# Mutations in a nanobody against a Hyphomicrobium primase-like protein

The starting design was a nanobody set against a largely helical surface of a primase-like DNA-binding domain-containing protein from Hyphomicrobium. Every structure and binding outcome described here was computed rather than measured.

Target sequence: MGDKVEELGWQVATFAADRLHPDEYSCVGSSAVWEAYLAWCRERHAVPLAFAVFHNEFEKVAEAVGMKRRQVGAHVNYDGVRVESTVTA

Starting nanobody, numbered sequentially: EVQLVESGGGLVQPGGSLRLSCAASGYTFSAYSNGWYRQAPGKGREFVAAISDRGGTIYADSVKGRFTISRDNSKNTVYLQMNSLRAEDTAVYYCAASDGSGPYLAYWGQGTQVTVSS

The two are predicted to dock like this:
Amino acid sequence: MGDKVEELGWQVATFAADRLHPDEYSCVGSSAVWEAYLAWCRERHAVPLAFAVFHNEFEKVAEAVGMKRRQVGAHVNYDGVRVESTVTA
Amino acid sequence: EVQLVESGGGLVQPGGSLRLSCAASGYTFSAYSNGWYRQAPGKGREFVAAISDRGGTIYADSVKGRFTISRDNSKNTVYLQMNSLRAEDTAVYYCAASDGSGPYLAYWGQGTQVTVSS
Repeated sequence: MGDKVEELGWQVATFAADRLHPDEYSCVGSSAVWEAYLAWCRERHAVPLAFAVFHNEFEKVAEAVGMKRRQVGAHVNYDGVRVESTVTA
Repeated sequence: EVQLVESGGGLVQPGGSLRLSCAASGYTFSAYSNGWYRQAPGKGREFVAAISDRGGTIYADSVKGRFTISRDNSKNTVYLQMNSLRAEDTAVYYCAASDGSGPYLAYWGQGTQVTVSS
């Protein structure tokens, strides 16, 4: 079935649409992104991807939408974006 | 049974506009995230835009400022307004939806062809 699309990238793109917001004065680390993703999944009763799979798919989304990736030692930061980890009233 | 039906594709000249629609049925539309991917001849599938159940949007860098994703919960429909079209926008455009239960439950439409040619 050659019509099936990579569904994993889709979940990550929709997470990004909901929780990542442009903000030229902010940056966010890959661990904070991961924690926000897990919270997003819990709120939606979704089964989260394994960390390595999520990270790989998120890097593709980040590149596609023009986030500026910066390696800082063992960590990755994304400049010009803030992350919303949970929805508050 | 979940169905996503795209429409609005066609042939258009550079600089023109098209509005794609994706009619959704078989699920609680307001609880889903929706979006668009495209696949150009000789290329892999490319992310275009997504809209969350809360109305947050994200766009591929290549379409920012030209394309607008929106949705109308009363009509169970997702839209992609495409302005200032270019030859490189030529592709089959796919509507997608996710219920959030896991990556294996995402749904896709059959696609609608958009051709931008002078």

Binder Tyr37, Ala50, Ala96 and Ser98 gathered around target Trp10. The CDR2 loop lay across target Ala17 and Asp18, and framework Phe47 rested on target Ala13 and Val65. This design was the first baseline, meaning the best design so far. All mutations were made in the binder.

## Serine 52 to phenylalanine, glycine 56 to leucine

Ser52 lay against target Ala17 and hydrogen-bonded to Asp18, while Gly56 grazed Ala17. With these mutations, predicted binding fell sharply. No reliable pose emerged, perhaps because phenylalanine crowded the site and could not replace the hydrogen bond.

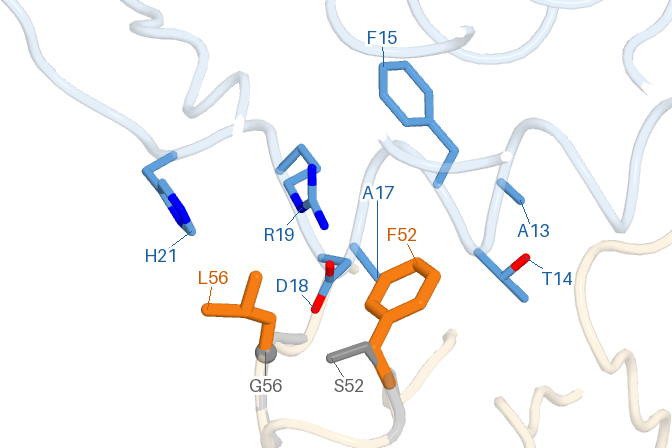
Serine 52 to phenylalanine and glycine 56 to leucine, overlaid on the earlier pose near target Ala17 and Asp18, with old side chains gray, new ones orange and target residues blue. Each close-up shows one of several predicted models, with close polar atoms joined by dashes; the text follows the consensus of the predictions, so the two can differ.

## Arginine 54 to tyrosine, glycine 102 to leucine

Arg54 formed salt bridges with target Asp18 and Glu84, and Gly102 brushed target Gln11, Ala46 and Val47. The pair was notable for impairing predicted binding. Tyr54 only packed against Asp18, and Leu102 found no stable partner. Losing the positive charge beside these acids was the likely cost.

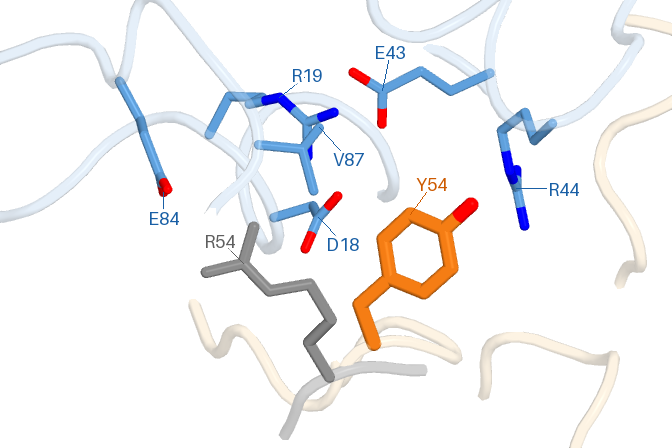
Arginine 54 to tyrosine, near target Asp18, Arg19 and Glu84.

## Serine 52 to methionine, serine 98 to glycine, glycine 102 to aspartate, alanine 106 to glycine

Ser52 engaged target Asp18 and Ser98 touched target Trp10, while Gly102 and Ala106 made only glancing contacts. The expectation was that these mutations greatly weakened binding. The complex could not be placed confidently. Enlarging position 52 was again suspect, though any of the changes could have contributed.

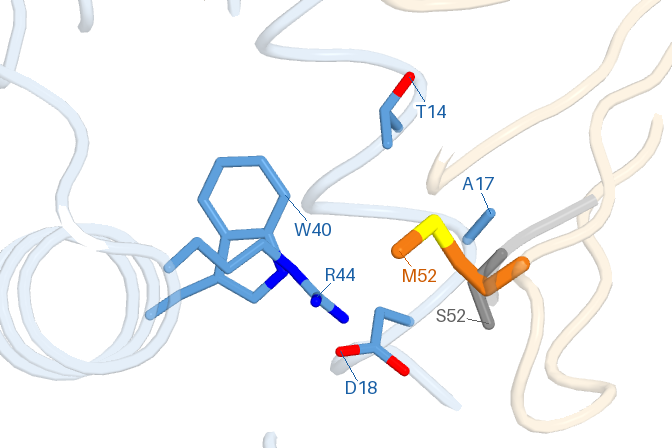
Serine 52 to methionine, near target Thr14, Ala17 and Asp18.

## Glycine 35 to leucine, alanine 50 to valine, serine 98 to tryptophan, tyrosine 104 to histidine

Ala50 and Ser98 rested on target Trp10, which Gly35 grazed, and Tyr104 skimmed target Glu7. Relative to the baseline, the modelled interaction was about as strong. Leu35 met Trp10, Val50 shifted to target Ala17, and Trp98 spread over target Trp10, Gln11, Thr14 and Trp40. The added contact brought no evident benefit, and the mutant was set aside.

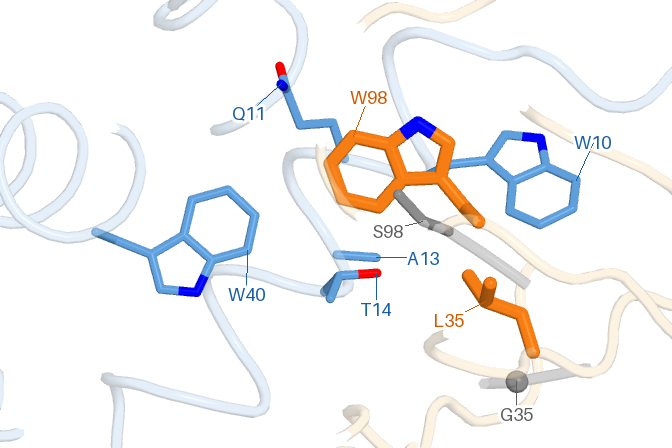
Serine 98 to tryptophan and glycine 35 to leucine, near target Trp10, Thr14 and Trp40.

## Serine 52 to arginine, arginine 54 to leucine, serine 98 to histidine, serine 101 to phenylalanine

Ser52 and Arg54 both held target Asp18, Ser98 touched target Trp10, and Ser101 brushed target His45 to Val47. When all were replaced, predicted binding dropped steeply. No dependable pose remained, plausibly because the original polar grip on Asp18 was gone.

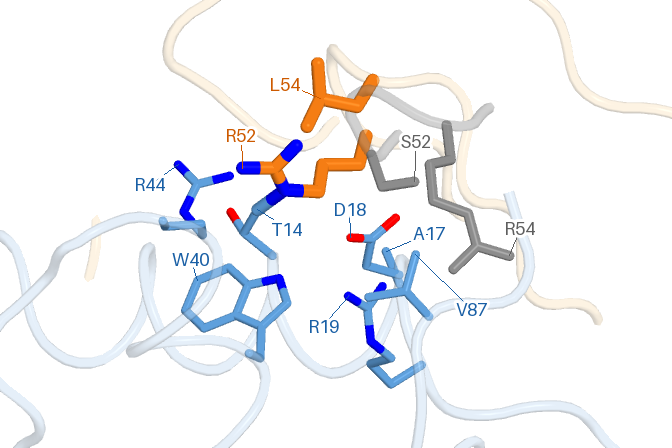
Serine 52 to arginine and arginine 54 to leucine, near target Asp18 and Arg19.

## Alanine 96 to isoleucine, tyrosine 104 to histidine

Ala96 sat against target Trp10, and Tyr104 skimmed target Glu7. This pair merited attention for greatly improving predicted binding, and it became the baseline. Ile96 stayed on Trp10, binder Ser98 gained a hydrogen bond to that residue, and His104 remained peripheral. Isoleucine probably fitted the indole ring more snugly, although its effect was not isolated.

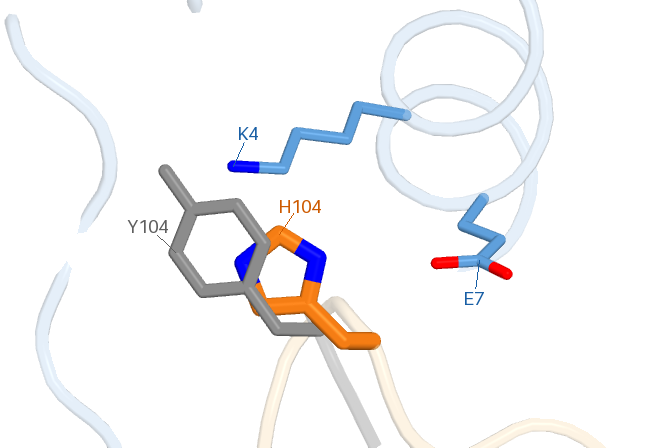
Tyrosine 104 to histidine, near target Lys4 and Glu7.

## Isoleucine 58 to leucine

Ile58 covered target Ala16, Ala17 and Val65. The prediction was that leucine strengthened binding, and it was carried forward. Leu58 kept those contacts and also reached target Ala13, suggesting that branching farther from the backbone suited this hydrophobic patch.

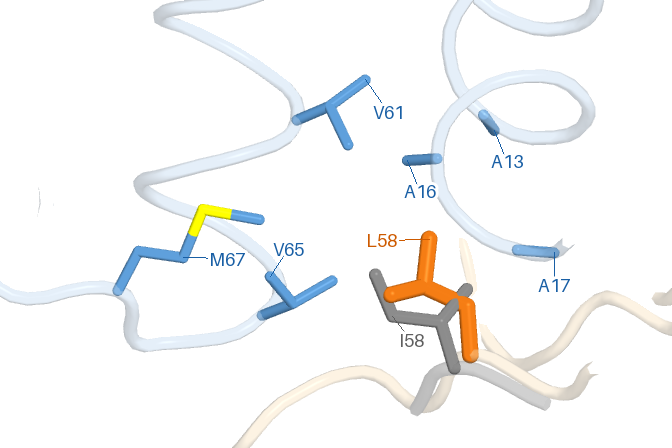
Isoleucine 58 to leucine, near target Ala13, Ala16, Ala17 and Val65.

## Isoleucine 96 to phenylalanine, alanine 97 to methionine

Ile96 packed against target Trp10, which Ala97 only grazed. Compared with the baseline, the computed interaction was much weaker. Phe96 still touched Trp10, but binder Ala50 lost its packing there and Ser98 its hydrogen bond. Met97 made no lasting contact. The added bulk may have disturbed the fit around the indole.

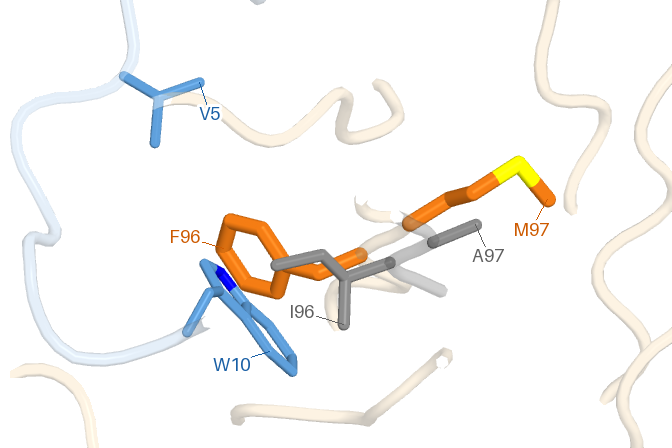
Isoleucine 96 to phenylalanine and alanine 97 to methionine, near target Val5 and Trp10.

## Asparagine 34 to serine, glycine 56 to tyrosine, glycine 102 to arginine, tyrosine 107 to valine

Asn34, Gly56 and Gly102 brushed target Trp10, Ala17 and Ala46, respectively, and Tyr107 had no consistent partner. With these mutations, predicted binding rose, and all entered the baseline. Tyr56 reached target His21, Val107 met target Gly2 and Lys4, and binder Pro103 settled onto target Trp40 and Ala46. Ser34 and Arg102 contributed little direct contact, and Leu58 lost target Ala13. The broader footprint may have explained the gain.

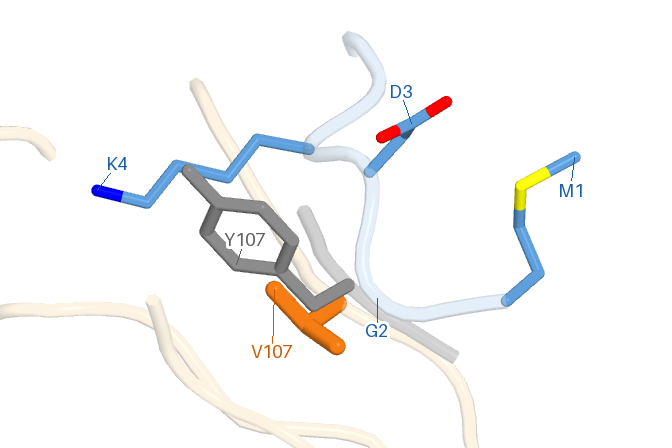
Tyrosine 107 to valine, near target Gly2 and Lys4.

## Serine 52 to lysine, isoleucine 96 to asparagine

Ser52 hydrogen-bonded to target Asp18, and Ile96 lay on target Trp10. The combination was noteworthy for severely impairing predicted binding. No credible pose was found. Lysine was probably too long despite its complementary charge, and asparagine too polar for the indole contact.

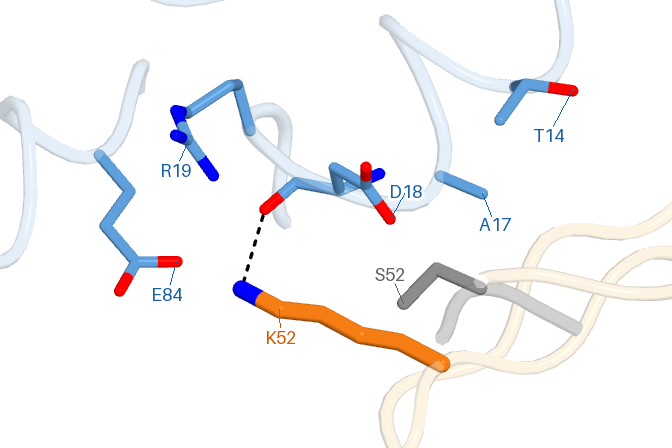
Serine 52 to lysine, near target Ala17, Asp18 and Glu84.

## Glycine 35 to leucine, proline 103 to leucine

Gly35 grazed target Trp10, and Pro103 rested on target Trp40, Arg44 and Ala46. These mutations were expected to weaken binding. Leu103 abandoned that patch, while Leu35 met target Trp10 and Ala13, and binder Ala50 and Ile96 lost Trp10. Leu35 had been tolerated beside Ala96, so crowding with Ile96 or loss of the rigid proline may have been responsible.

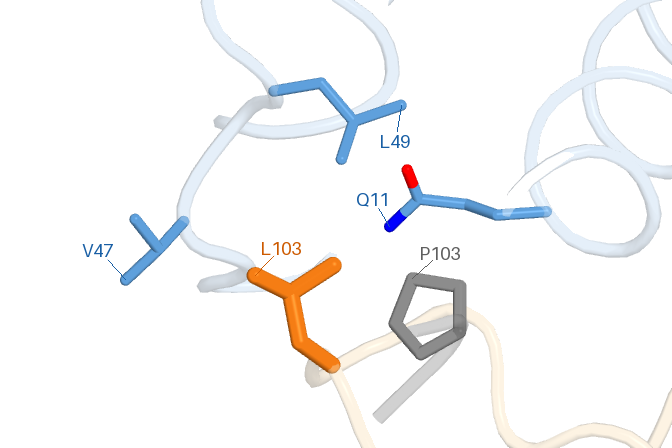
Proline 103 to leucine, with the old binder overlaid on the new pose near target Gln11, Val47 and Leu49.

## Serine 34 to valine, tyrosine 56 to phenylalanine

Ser34 skimmed target Trp10, and Tyr56 leaned on target His21. Against the baseline, the modelled interaction was neither clearly stronger nor weaker, so neither mutation was kept. Both contacts persisted, suggesting that the tyrosine hydroxyl was dispensable.

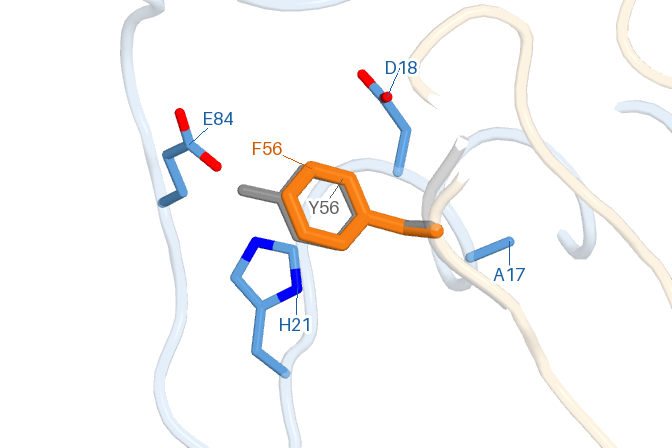
Tyrosine 56 to phenylalanine, near target His21.

## Aspartate 53 to tyrosine, glycine 100 to serine

Asp53 formed a salt bridge with target Arg44 but lay near the like-charged Asp18, and Gly100 brushed Arg44. After these mutations, predicted binding stayed about level, and the baseline stood. Tyr53 packed against and hydrogen-bonded to both target residues, while Ser100 remained marginal. Relieving repulsion perhaps offset the lost salt bridge.

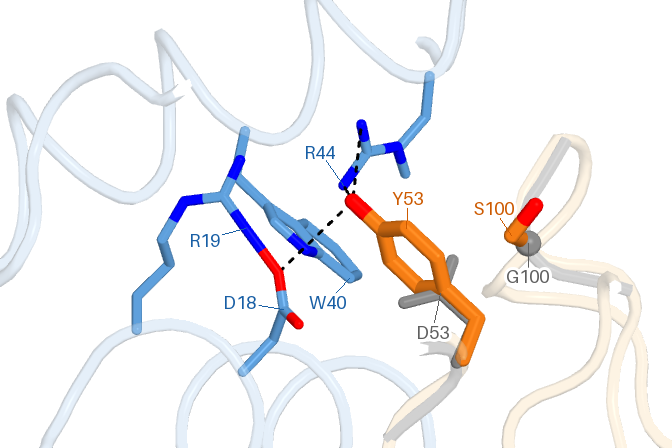
Aspartate 53 to tyrosine and glycine 100 to serine, near target Asp18 and Arg44.

## Histidine 104 to phenylalanine

His104 now shared a backbone hydrogen bond with target Glu7. The mutation was of interest for leaving predicted binding essentially unmoved, and it was not retained. Phe104 kept that bond and added packing on target Leu8, Gln11 and Leu49, while binder Pro103 lost target Ala46. The backbone apparently mattered more here than the choice of ring.

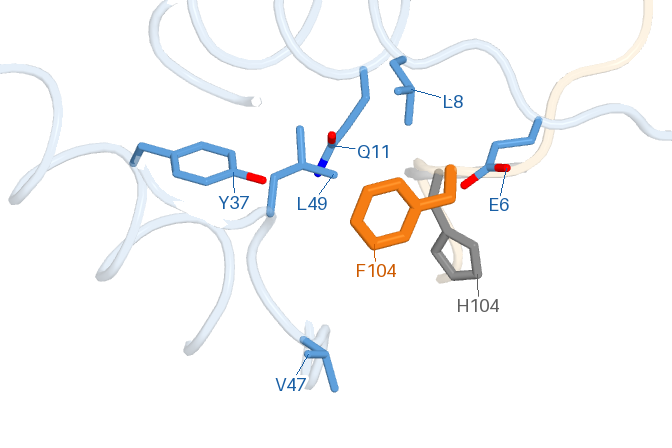
Histidine 104 to phenylalanine, near target Leu8, Gln11 and Leu49.

## Serine 98 to leucine, alanine 106 to methionine

Ser98 hydrogen-bonded to target Trp10, while Ala106 touched target Glu7 and paired its backbone with that of target Val5. The prediction was that these mutations greatly weakened binding. Both new side chains pressed on Trp10, and their predecessors' hydrogen bonds vanished. Binder His104 lost its bond to Glu7, and Pro103 left target Trp40 and Ala46. Since Trp98 had been tolerated earlier, the cause may have been displacement of CDR3 by the pair rather than size at position 98 alone.

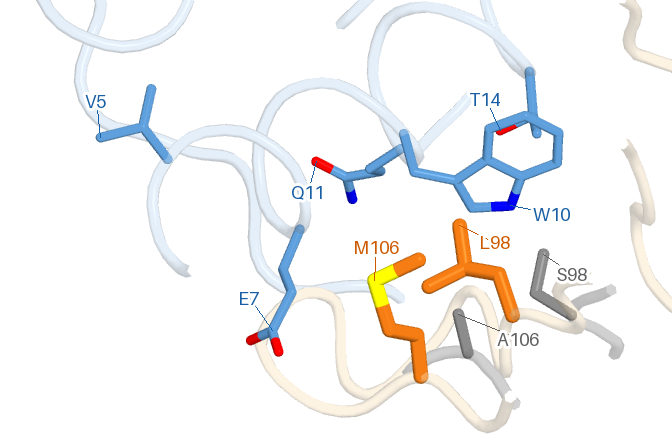
Alanine 106 to methionine and serine 98 to leucine, near target Val5, Glu7 and Trp10.

## Tyrosine 56 to glycine, isoleucine 96 to alanine, glycine 100 to proline, valine 107 to tyrosine

Tyr56 touched target His21, Ile96 target Trp10, and Val107 target Gly2 and Lys4, while Gly100 brushed target Arg44. Relative to the baseline, the computed interaction was weaker. The His21 and Gly2 contacts disappeared, as did a hydrogen bond from binder Trp108 to target Glu7. Undoing earlier packing gains was the likely cause.

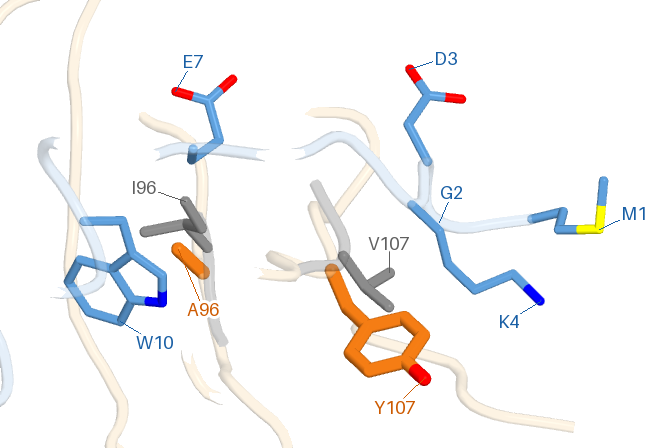
Valine 107 to tyrosine and isoleucine 96 to alanine, near target Lys4, Glu7 and Trp10.

## The final design and what the predictions favored

The best design carried Ser34, Tyr56, Leu58, Ile96, Arg102, His104 and Val107. Its interface was modelled confidently, and it was predicted to bind far better than the starting nanobody.

Final sequence: EVQLVESGGGLVQPGGSLRLSCAASGYTFSAYSSGWYRQAPGKGREFVAAISDRGYTLYADSVKGRFTISRDNSKNTVYLQMNSLRAEDTAVYYCIASDGSRPHLAVWGQGTQVTVSS

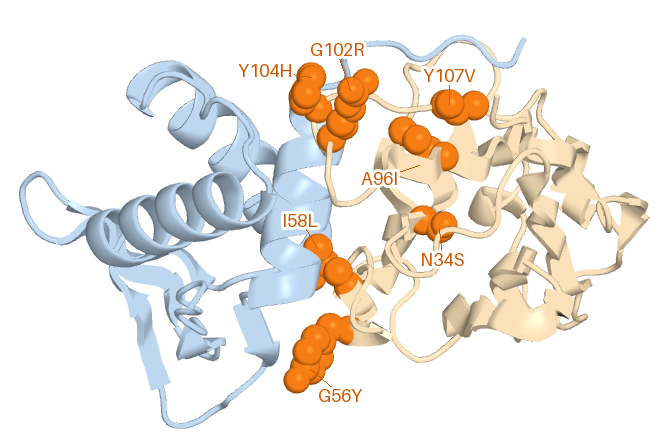
The final complex, with the target pale blue, the binder pale orange and side chains differing from the start as orange spheres.

Around target Trp10, the predictions favored a close fit from binder Tyr37, Ala50 and a branched aliphatic Ile96, with Ser98 supplying a hydrogen bond. At target Asp18, they favored a small hydroxyl side chain at binder position 52 and a positive Arg54 that also reached target Glu84. Leucine at binder position 58 suited the patch around target Ala17 and Val65, and an aromatic ring at 56 suited target His21. In CDR3, the preferred arrangement put Pro103 on target Trp40 and the backbone of positions 104 and 106 along target Glu7 and Val5, with Val107 beside target Lys4.

The predictions argued against larger residues at binder position 52, removing the charge at 54, aromatic or polar residues at 96, and bulk that displaced existing contacts with target Trp10. These cautions came from combined mutations, so individual contributions remained uncertain.